The target is FAD assembly factor SdhE, from Paracoccaceae: MDSVFATGVAAAAPEASDRLKRLRLRCWRRGTREMDLILGPYADGPLGELDPDALDEFERLIEAEDQDLYRWVSAQAAPPPDLAPAVLRIRAHLGVG

The starting nanobody, numbered sequentially along its chain: EVQLVESGGGLVQTGGSLRLSCTASGSIFSLPVMGWYRQVPGTQYELVAGITRKGTTNYEDSVKGRFTISRDNAKNTLYLQMNSLKPEDTGMYYCAGLLSSTLELSWGQGTQVTVSS

Predicted starting complex, target first:
């Protein structure tokens, strides 16, 4: 469990909080084939190292419908500007520009 | 483009084992993530196991401890070792890989696994 100012920002262990556990489940079990394999690995790795603001940003991102999220991550459409940093982090993890 | 071909399916008794293989026409290292999906006719596809380029794995709860996903770089092959098989594991098993250039899935043709009671 993390507080607003918890120590271990960026270095928090993957099992550190119920929030991260829920996000990992949401990412691996989206039900959309591509999105499971796009978000799941991200949630198992970089997600646990995000600072609180970036984690909040990511959580807002994955509230989007999978069709929109996929178009943004695959660069078929521009993401909302306030979510663009989160999309770029996912793309960087996948090695796609 | 990467083409994926599955093999190793078959008929096996409850409690038995099978090893599925997925051979790629190109290097599987070019795929940031791969997985095995399964489908019982009339149902949606289910991600059984996934593996990243770095080797991090994820398993569906009902197969944890029984199935192991792995890859062999020298053979350019992805594997699914399936132990302690149950009738509910019956289905068509597909190898899939996420293409880094398009973020589309490349799918194999599937290999049938049938577990008799």
């Amino acid at each position: 469990m993390d507080s607003v100012f918890a120590t271990g920002v960026a270095a928090a262990a993957p099992e550190a909080s119920d929030r991260l556990k829920r996000l990992r489940l949401r990412c691996w079990r989206r039900g959309t084939r591509e999105m499971d394999l796009i978000l799941g690995p991200y949630a198992d790795g970089p997600l646990g190292e995000l600072d609180p603001d970036a984690l909040d940003e990511f959580e807002r991102l994955i509230e989007a419908e999978d069709q929109d999220l996929y178009r943004w991550v695959s660069a078929q459409a521009a993401p909302p500007p306030d979510l663009a940093p989160a999309v770029l982090r996912i793309r960087a993890h996948l090695g796609v520009g | 483009e990467v083409q994926l071909v599955e093999s190793g399916g078959g008929l096996v008794q409850t409690g038995g084992s099978l090893r599925l293989s997925c051979t790629a026409s190109g290097s599987i290292f070019s795929l940031p993530v791969m997985g095995w999906y399964r489908q019982v006719p009339g149902t949606q596809y289910e991600l059984v196991a996934g593996i990243t380029r770095k080797g991090t794995t994820n398993y569906e709860d009902s197969v944890k401890g029984r199935f192991t996903i792995s890859r062999d770089n020298a053979k350019n092959t992805l594997y699914l070792q399936m132990n302690s098989l149950k009738p509910e594991d019956t289905g068509m098993y597909y190898c899939a890989g996420l293409l880094s250039s398009t973020l589309e899935l490349s799918w194999g043709q599937g290999t049938q696994v049938t577990v008799s009671s």

Structures and binding effects alike are computed here, never measured.

What happens if the binder takes N58A in CDR2 and S100L in CDR3? N58 rests against target W28, while S100 only grazes target V96.

Result: The predicted effect is positive, and this design becomes the incumbent. A58 keeps target W28 and adds P41 and D44, whereas L100 stays peripheral. A methyl group may let this face settle closer to the target helix, though the swaps share the credit.

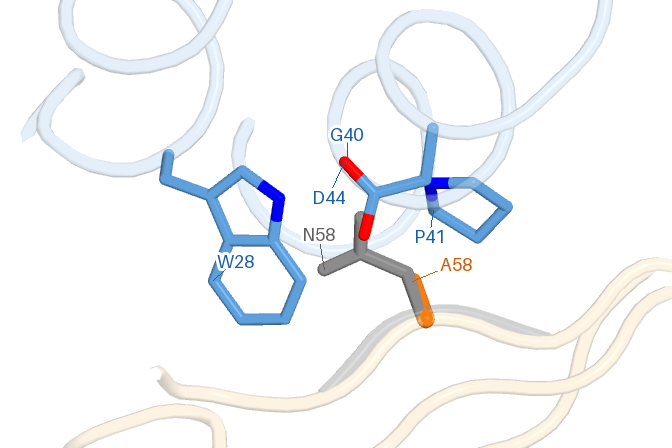
N58A by target W28, P41 and D44, poses overlaid, with the old side chain gray, the new one orange and target residues blue. These views use one predicted model apiece and draw its polar contacts as dashes; the description keeps to bonds found in a majority of the models.

Suppose the next step restores asparagine with A58N, alongside M34L and T56S? A58 has the three partners just described, M34 brushes target L37, and T56 lies against target H93.

Result: The variant comes out behind in the prediction. N58 hydrogen-bonds to target R29 but gives up P41 and D44, while S56 loses target H93 and L34 has no stable partner. Close packing seems worth more here than the added hydrogen bond.

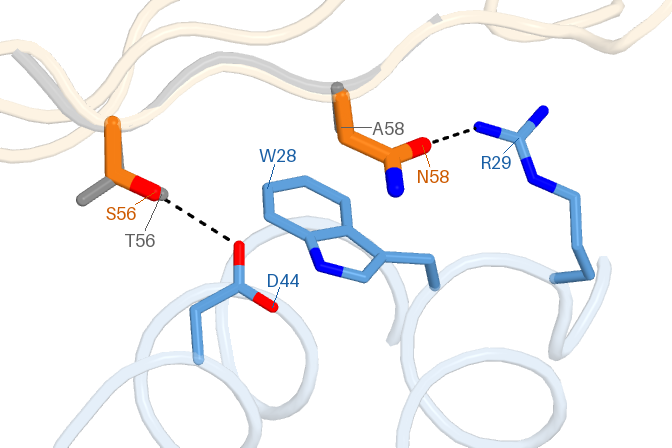
A58N and T56S near target W28, R29 and D44, poses overlaid.

How does the incumbent respond to V33I, K54A and L103F? In CDR1, V33 meets target L37 and L94, and in CDR2, K54 skims target A92 and H93. L103, in CDR3, sits against target V73 and S74, its backbone bonded to Y70.

Result: The combination is expected to enhance affinity and is carried forward. F103 keeps those contacts and adds packing with target I38, Y70 and L94. I33 reaches target P41, while A54 makes no lasting contact. The larger nonpolar side chains plausibly fill this hydrophobic surface more completely.

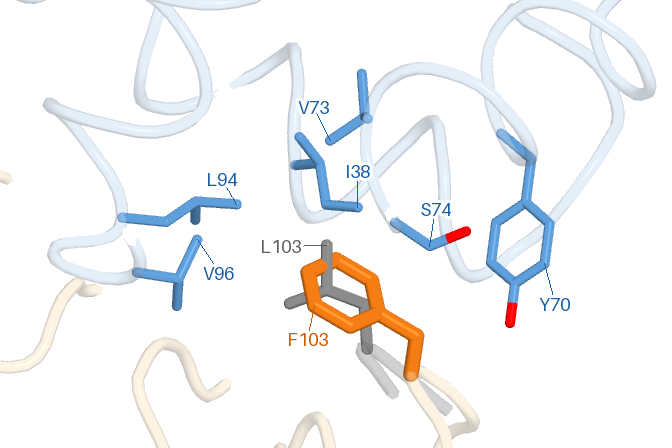
L103F among target I38, Y70, V73, S74, L94 and V96.

What about trimming CDR3 with T102S and E104G? T102 bonds to target Y70 through its backbone, and E104 lightly touches target E34 and Y70.

Result: The prediction is essentially unchanged, so the incumbent stays. S102 preserves the bond, and G104 makes a backbone bond of its own to target Y70. These side chains apparently contribute little.

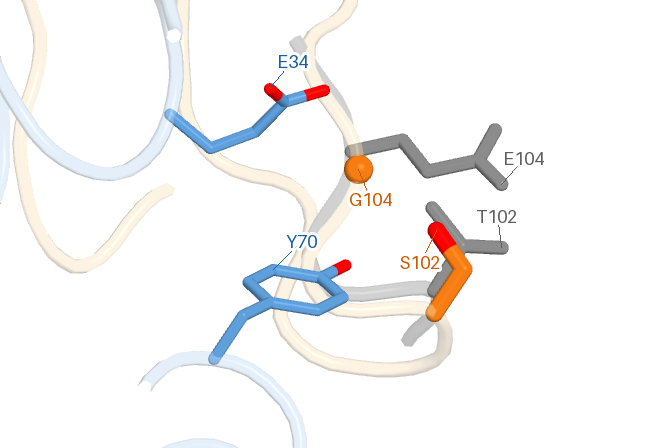
T102S and E104G beside target E34 and Y70.

Where do A58I, Y59F and L105N lead? A58 nestles against target W28, P41 and D44, Y59 skirts target R24, W28 and D44, and L105 in CDR3 leans on target R33 and E34.

Result: The predicted effect is strongly negative, with no reliable placement of the binder. Isoleucine may crowd the site alanine fits, and asparagine offers less nonpolar surface to the stems of the target's charged side chains.

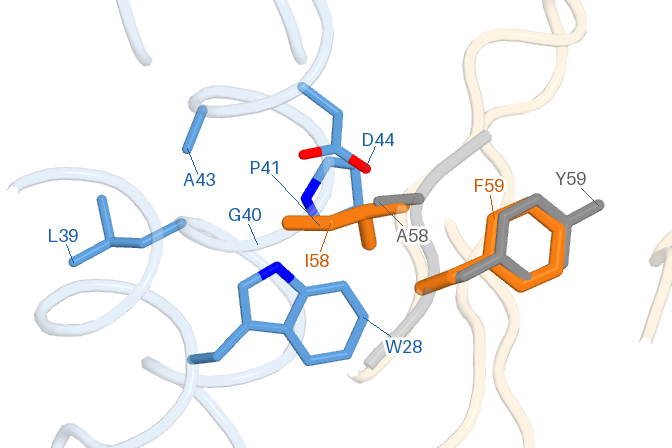
A58I and Y59F on the earlier pose, near target W28, P41 and D44.

Now keep Y59F but combine it with R53S and L98R: what follows? Y59 is still marginal, R53 in CDR2 grazes target L94 and G95, and L98 in CDR3 covers target I38.

Result: This step falls far behind in the prediction and yields no trustworthy complex. Arginine at 98 would bring a charge against a hydrophobic target residue, a likely cost, although the other swaps cannot be cleared.

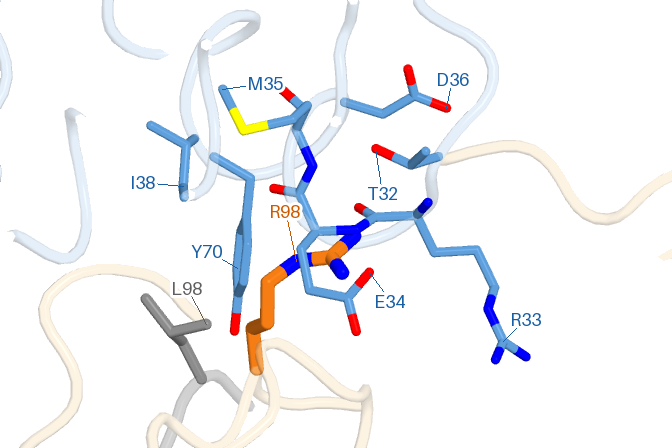
L98R on the earlier pose, near target R33, E34, I38 and Y70.

What do I33T and T56G do together? I33 spans target L37, P41 and L94, while T56 now has no consistent partner.

Result: The pair is expected to reduce affinity. T33 holds target L37 and L94 but not P41, G56 has no partner either, and the binder's D61 loses a salt bridge to target R24. Thinner packing or a more flexible CDR2 could be responsible.

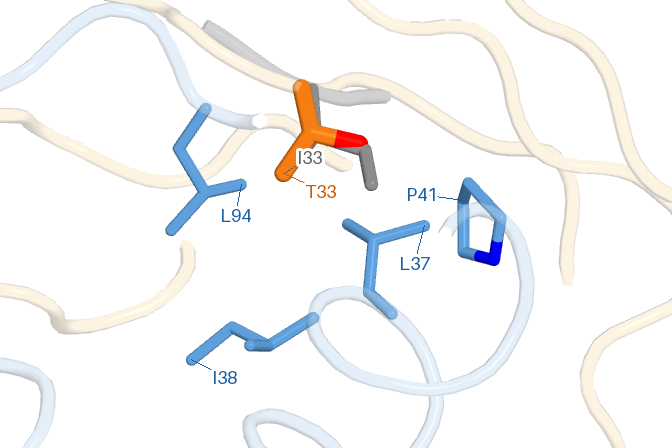
I33T beside target L37, I38, P41 and L94.

Next, how do T52E and L105G fare? T52, in CDR2, just reaches target H93, and L105 lies along target R33 and E34.

Result: Predicted binding drops sharply, and the model cannot settle on an arrangement. Glycine removes the leucine's packing altogether, while glutamate may be awkward to accommodate near target P41.

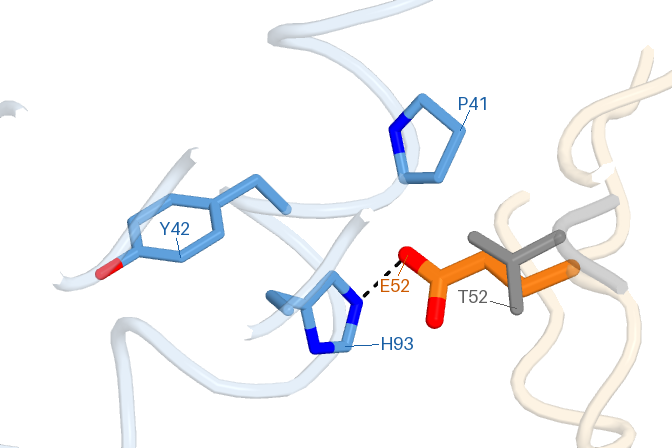
T52E near target P41, Y42 and H93.

And if position 105 grows instead, with L105Y accompanied by R53H? L105 still contacts target R33 and E34, and R53 sits at the fringe by target L94 and G95.

Result: The variant lands far behind in the prediction, without a dependable binding mode. A rigid ring may fit poorly where leucine lies, though losing R53 could also matter.

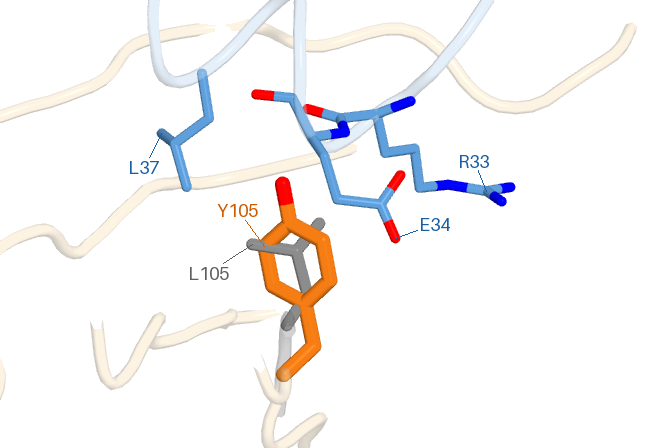
L105Y next to target R33, E34 and L37.

What comes of I33Y with A58T? Both positions adjoin target P41, with I33 also touching target L37 and L94, and A58 target W28 and D44.

Result: A large loss of affinity is predicted, and the docking is uncertain. Both swaps add bulk and a hydroxyl at packed sites, so either could prevent a close approach.

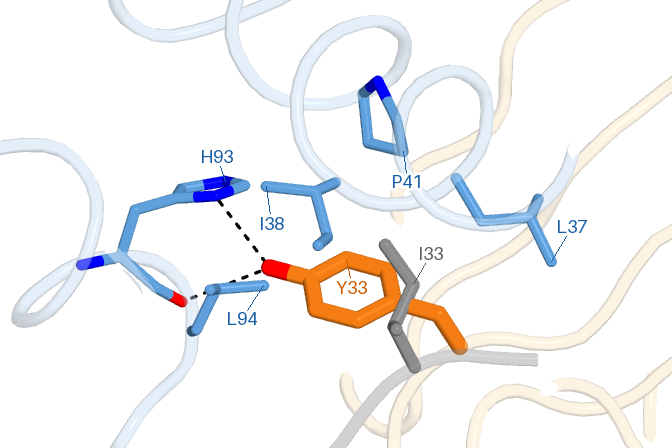
I33Y amid target L37, I38, P41, H93 and L94.

Consider T57K and Y59T in CDR2: what would they change? T57 has no regular target contact, and Y59 only brushes target R24, W28 and D44.

Result: The design comes out ahead in the prediction and becomes the incumbent. K57 finds no partner and T59 remains marginal, but the binder's framework K64 leaves the like-charged target R24 and pairs with target D44. Binder D61 loses its bridge to R24. The gain may be indirect, with the smaller residue at 59 permitting better charge pairing.

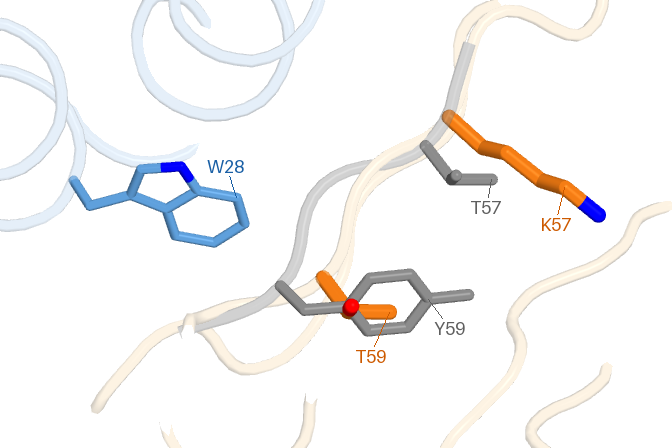
Y59T and T57K near target W28.

Does anything move with I28M and E104G? The binder's I28, in CDR1, makes no sustained contact, and E104 skims target E34 and Y70.

Result: The predicted effect is neutral, and neither swap is kept. M28 is equally uninvolved, G104 grazes target Y70, and binder F103 slips off target I38. Both swapped positions seem peripheral.

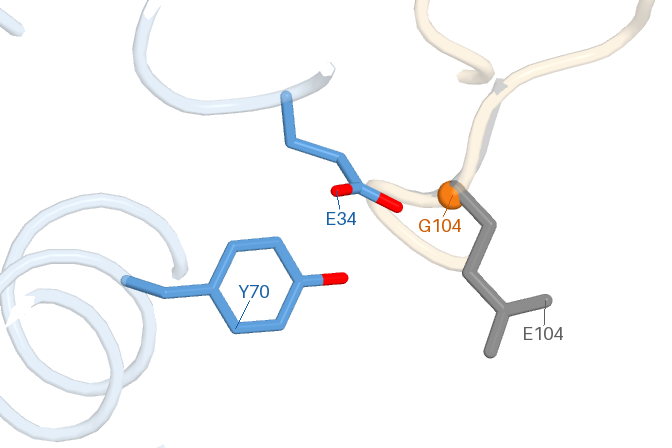
E104G beside target E34 and Y70.

What if I33T comes with S101G and T102S? I33 rests on target L37, P41 and L94, S101 has no steady partner, and T102's backbone bonds to target Y70.

Result: The variant draws level in the prediction, leaving the incumbent in place. T33 loses target P41 but hydrogen-bonds to the backbone of L37, and binder T52 picks up P41. S102 keeps its bond and G101 stays unengaged. Threonine's branched shape and hydroxyl may together compensate for the lost packing.

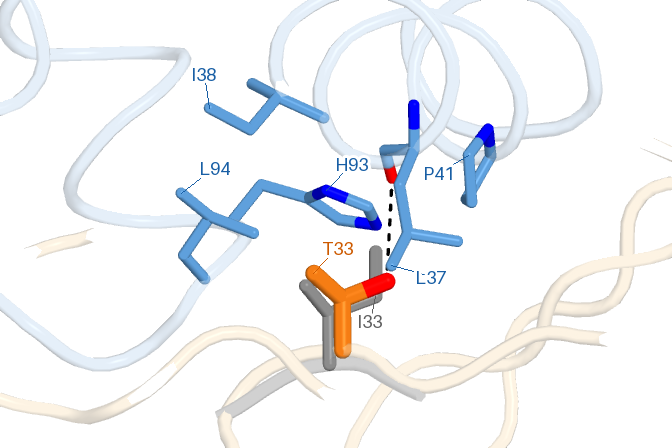
I33T near target L37, I38, P41, H93 and L94.

How would A58E, F103L and E104L play out? A58 faces target W28, P41 and D44, F103 covers target I38, Y70, V73, S74 and L94, and E104 is only at the edge.

Result: The swaps are expected to reduce affinity severely, and no credible complex emerges. Earlier designs docked with leucine at 103, so suspicion falls more on E58, which puts bulk and negative charge beside target D44.

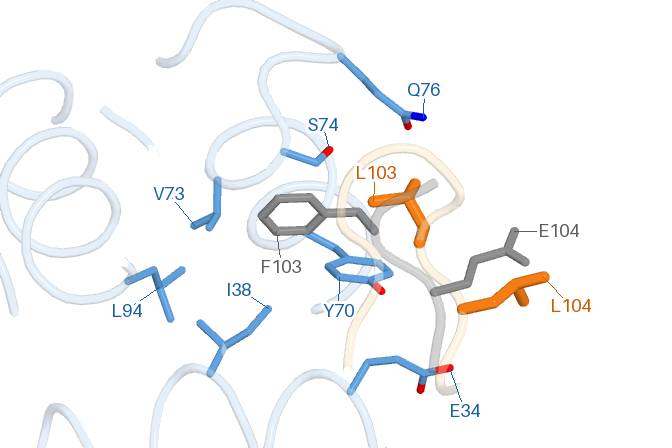
F103L and E104L near target E34, I38, Y70, V73, S74 and L94.

What happens when CDR3 takes L99A, S101G and E104G at once? L99 and S101 have no persistent contacts, and E104 grazes target E34 and Y70.

Result: The prediction puts this design ahead, making it the incumbent. The backbone bond to target Y70 passes from T102 to G101. Binder L98 gains target E34 and Y70, and L100 gains target L94, while I33 loses target P41 and F103 loses target I38. Smaller residues probably let the loop reseat its leucines. Both glycines appeared in neutral steps, so A99 or the combination may be what counts.

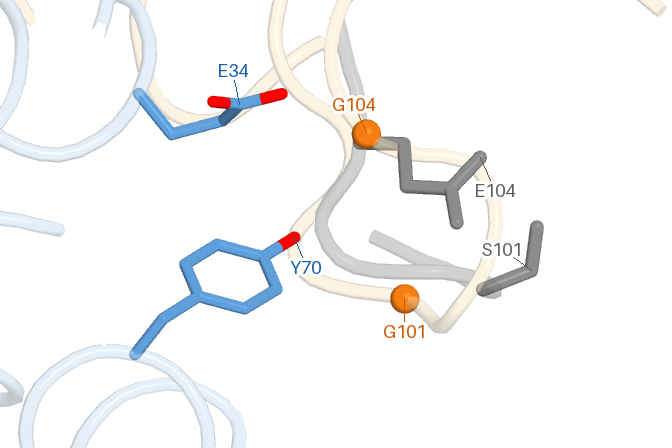
S101G and E104G by target E34 and Y70, poses overlaid.

What does this loop make of L98R and G101K, joined by R53W in CDR2? L98 presses on target E34, I38 and Y70, G101 bonds to target Y70, and R53 now bonds to the backbone of target G95.

Result: The predicted effect is heavily negative, with the binder's position unresolved. Charges replace a packed leucine and a flexible glycine, and tryptophan is unlikely to reproduce arginine's bond, so all three may contribute.

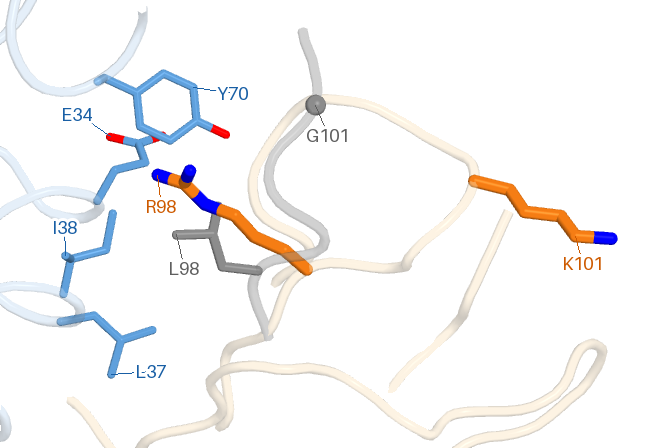
L98R and G101K on the earlier pose, near target E34, L37, I38 and Y70.

How does I33T behave here, paired with I28M? I33 now touches target L37 and L94, while I28 still has no partner.

Result: Expected affinity hardly changes, and the incumbent holds. T33 keeps both contacts and again bonds to the backbone of target L37, while M28 stays out of contact. Two neutral outcomes suggest that the earlier loss with I33T owed something to T56G or to that design's context.

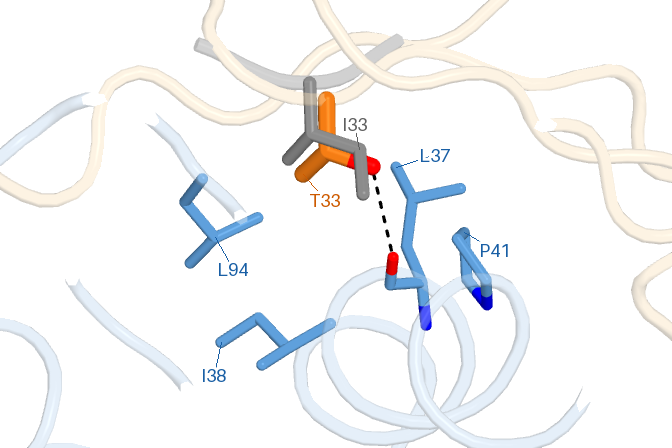
I33T by target L37, I38, P41 and L94.

What about A58I with G104N? A58 remains against target W28, P41 and D44, and G104 lightly contacts target E34.

Result: This pair trails far behind in the prediction and has no convincing fit. Crowding at 58 would agree with every larger residue tried there, although asparagine might also disturb the reseated CDR3.

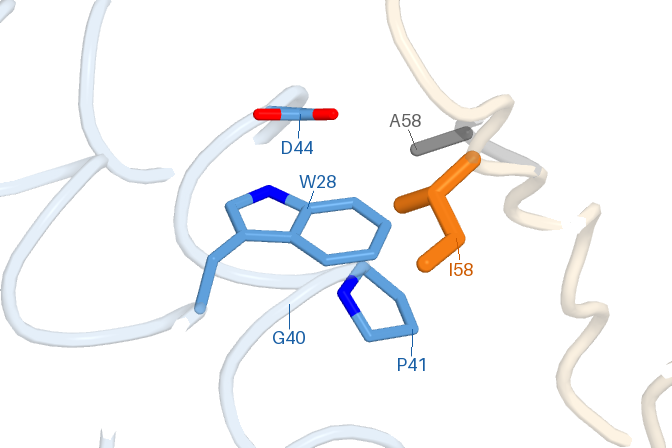
A58I against target W28, G40, P41 and D44.

What follows from G35A, L98Y and L105R? G35 in CDR1 skims target L37, and L98 meets target E34, I38 and Y70. L105 lies on target R33 and E34, with a backbone bond to E34.

Result: The expected loss of affinity is large, and the complex cannot be modelled with confidence. Tyrosine may overfill the site at 98, while arginine at 105 could be repelled by target R33 despite the neighboring E34.

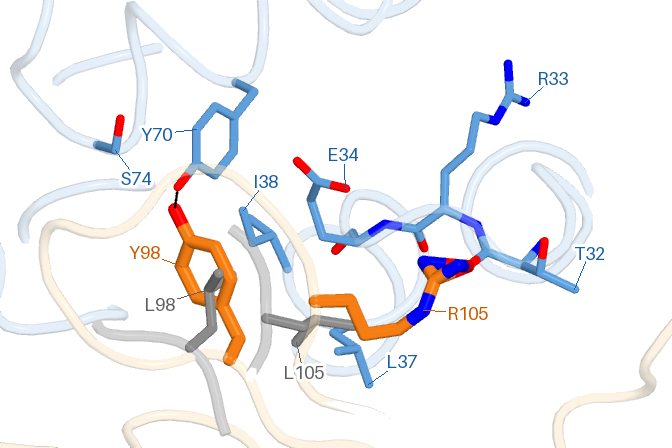
L98Y and L105R near target R33, E34, L37, I38 and Y70.

The best design overall is the incumbent, carrying V33I, K54A, T57K, N58A, Y59T, L99A, S100L, S101G, L103F and E104G. It comes out far ahead of the start in the prediction, with a confidently modelled interface.

Its sequence is: EVQLVESGGGLVQTGGSLRLSCTASGSIFSLPIMGWYRQVPGTQYELVAGITRAGTKATEDSVKGRFTISRDNAKNTLYLQMNSLKPEDTGMYYCAGLALGTFGLSWGQGTQVTVSS

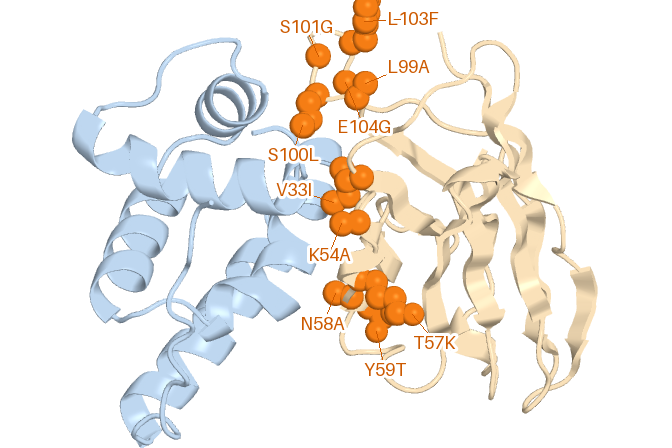
The final complex, target pale blue and binder pale orange, with side chains that differ from the start as orange spheres.

So what does SdhE want from a binder? The predictions favor well-fitted nonpolar packing along its helices. That means alanine at binder position 58 against target W28, P41 and D44, and isoleucine or threonine at 33 against target L37 and L94. In CDR3 they favor L98 on target I38 and Y70, L100 on target L94 and V96, and L105 on target R33 and E34, with small residues at 99, 101 and 104. F103 arrived in a favorable step but is not among the main final contacts.

The binder's framework helps too: Y37, Y45 and W107 gather around target R33, and L47 covers target W28 and L37. Polar links run from binder R53 to the backbone of target G95, from K64 to target D44, and from G101 to target Y70.

The predictions argue against enlarging binder position 58, placing tyrosine at 33, or replacing R53, L98 or L105. Since those swaps always came with others, each warning is an inference from the pattern.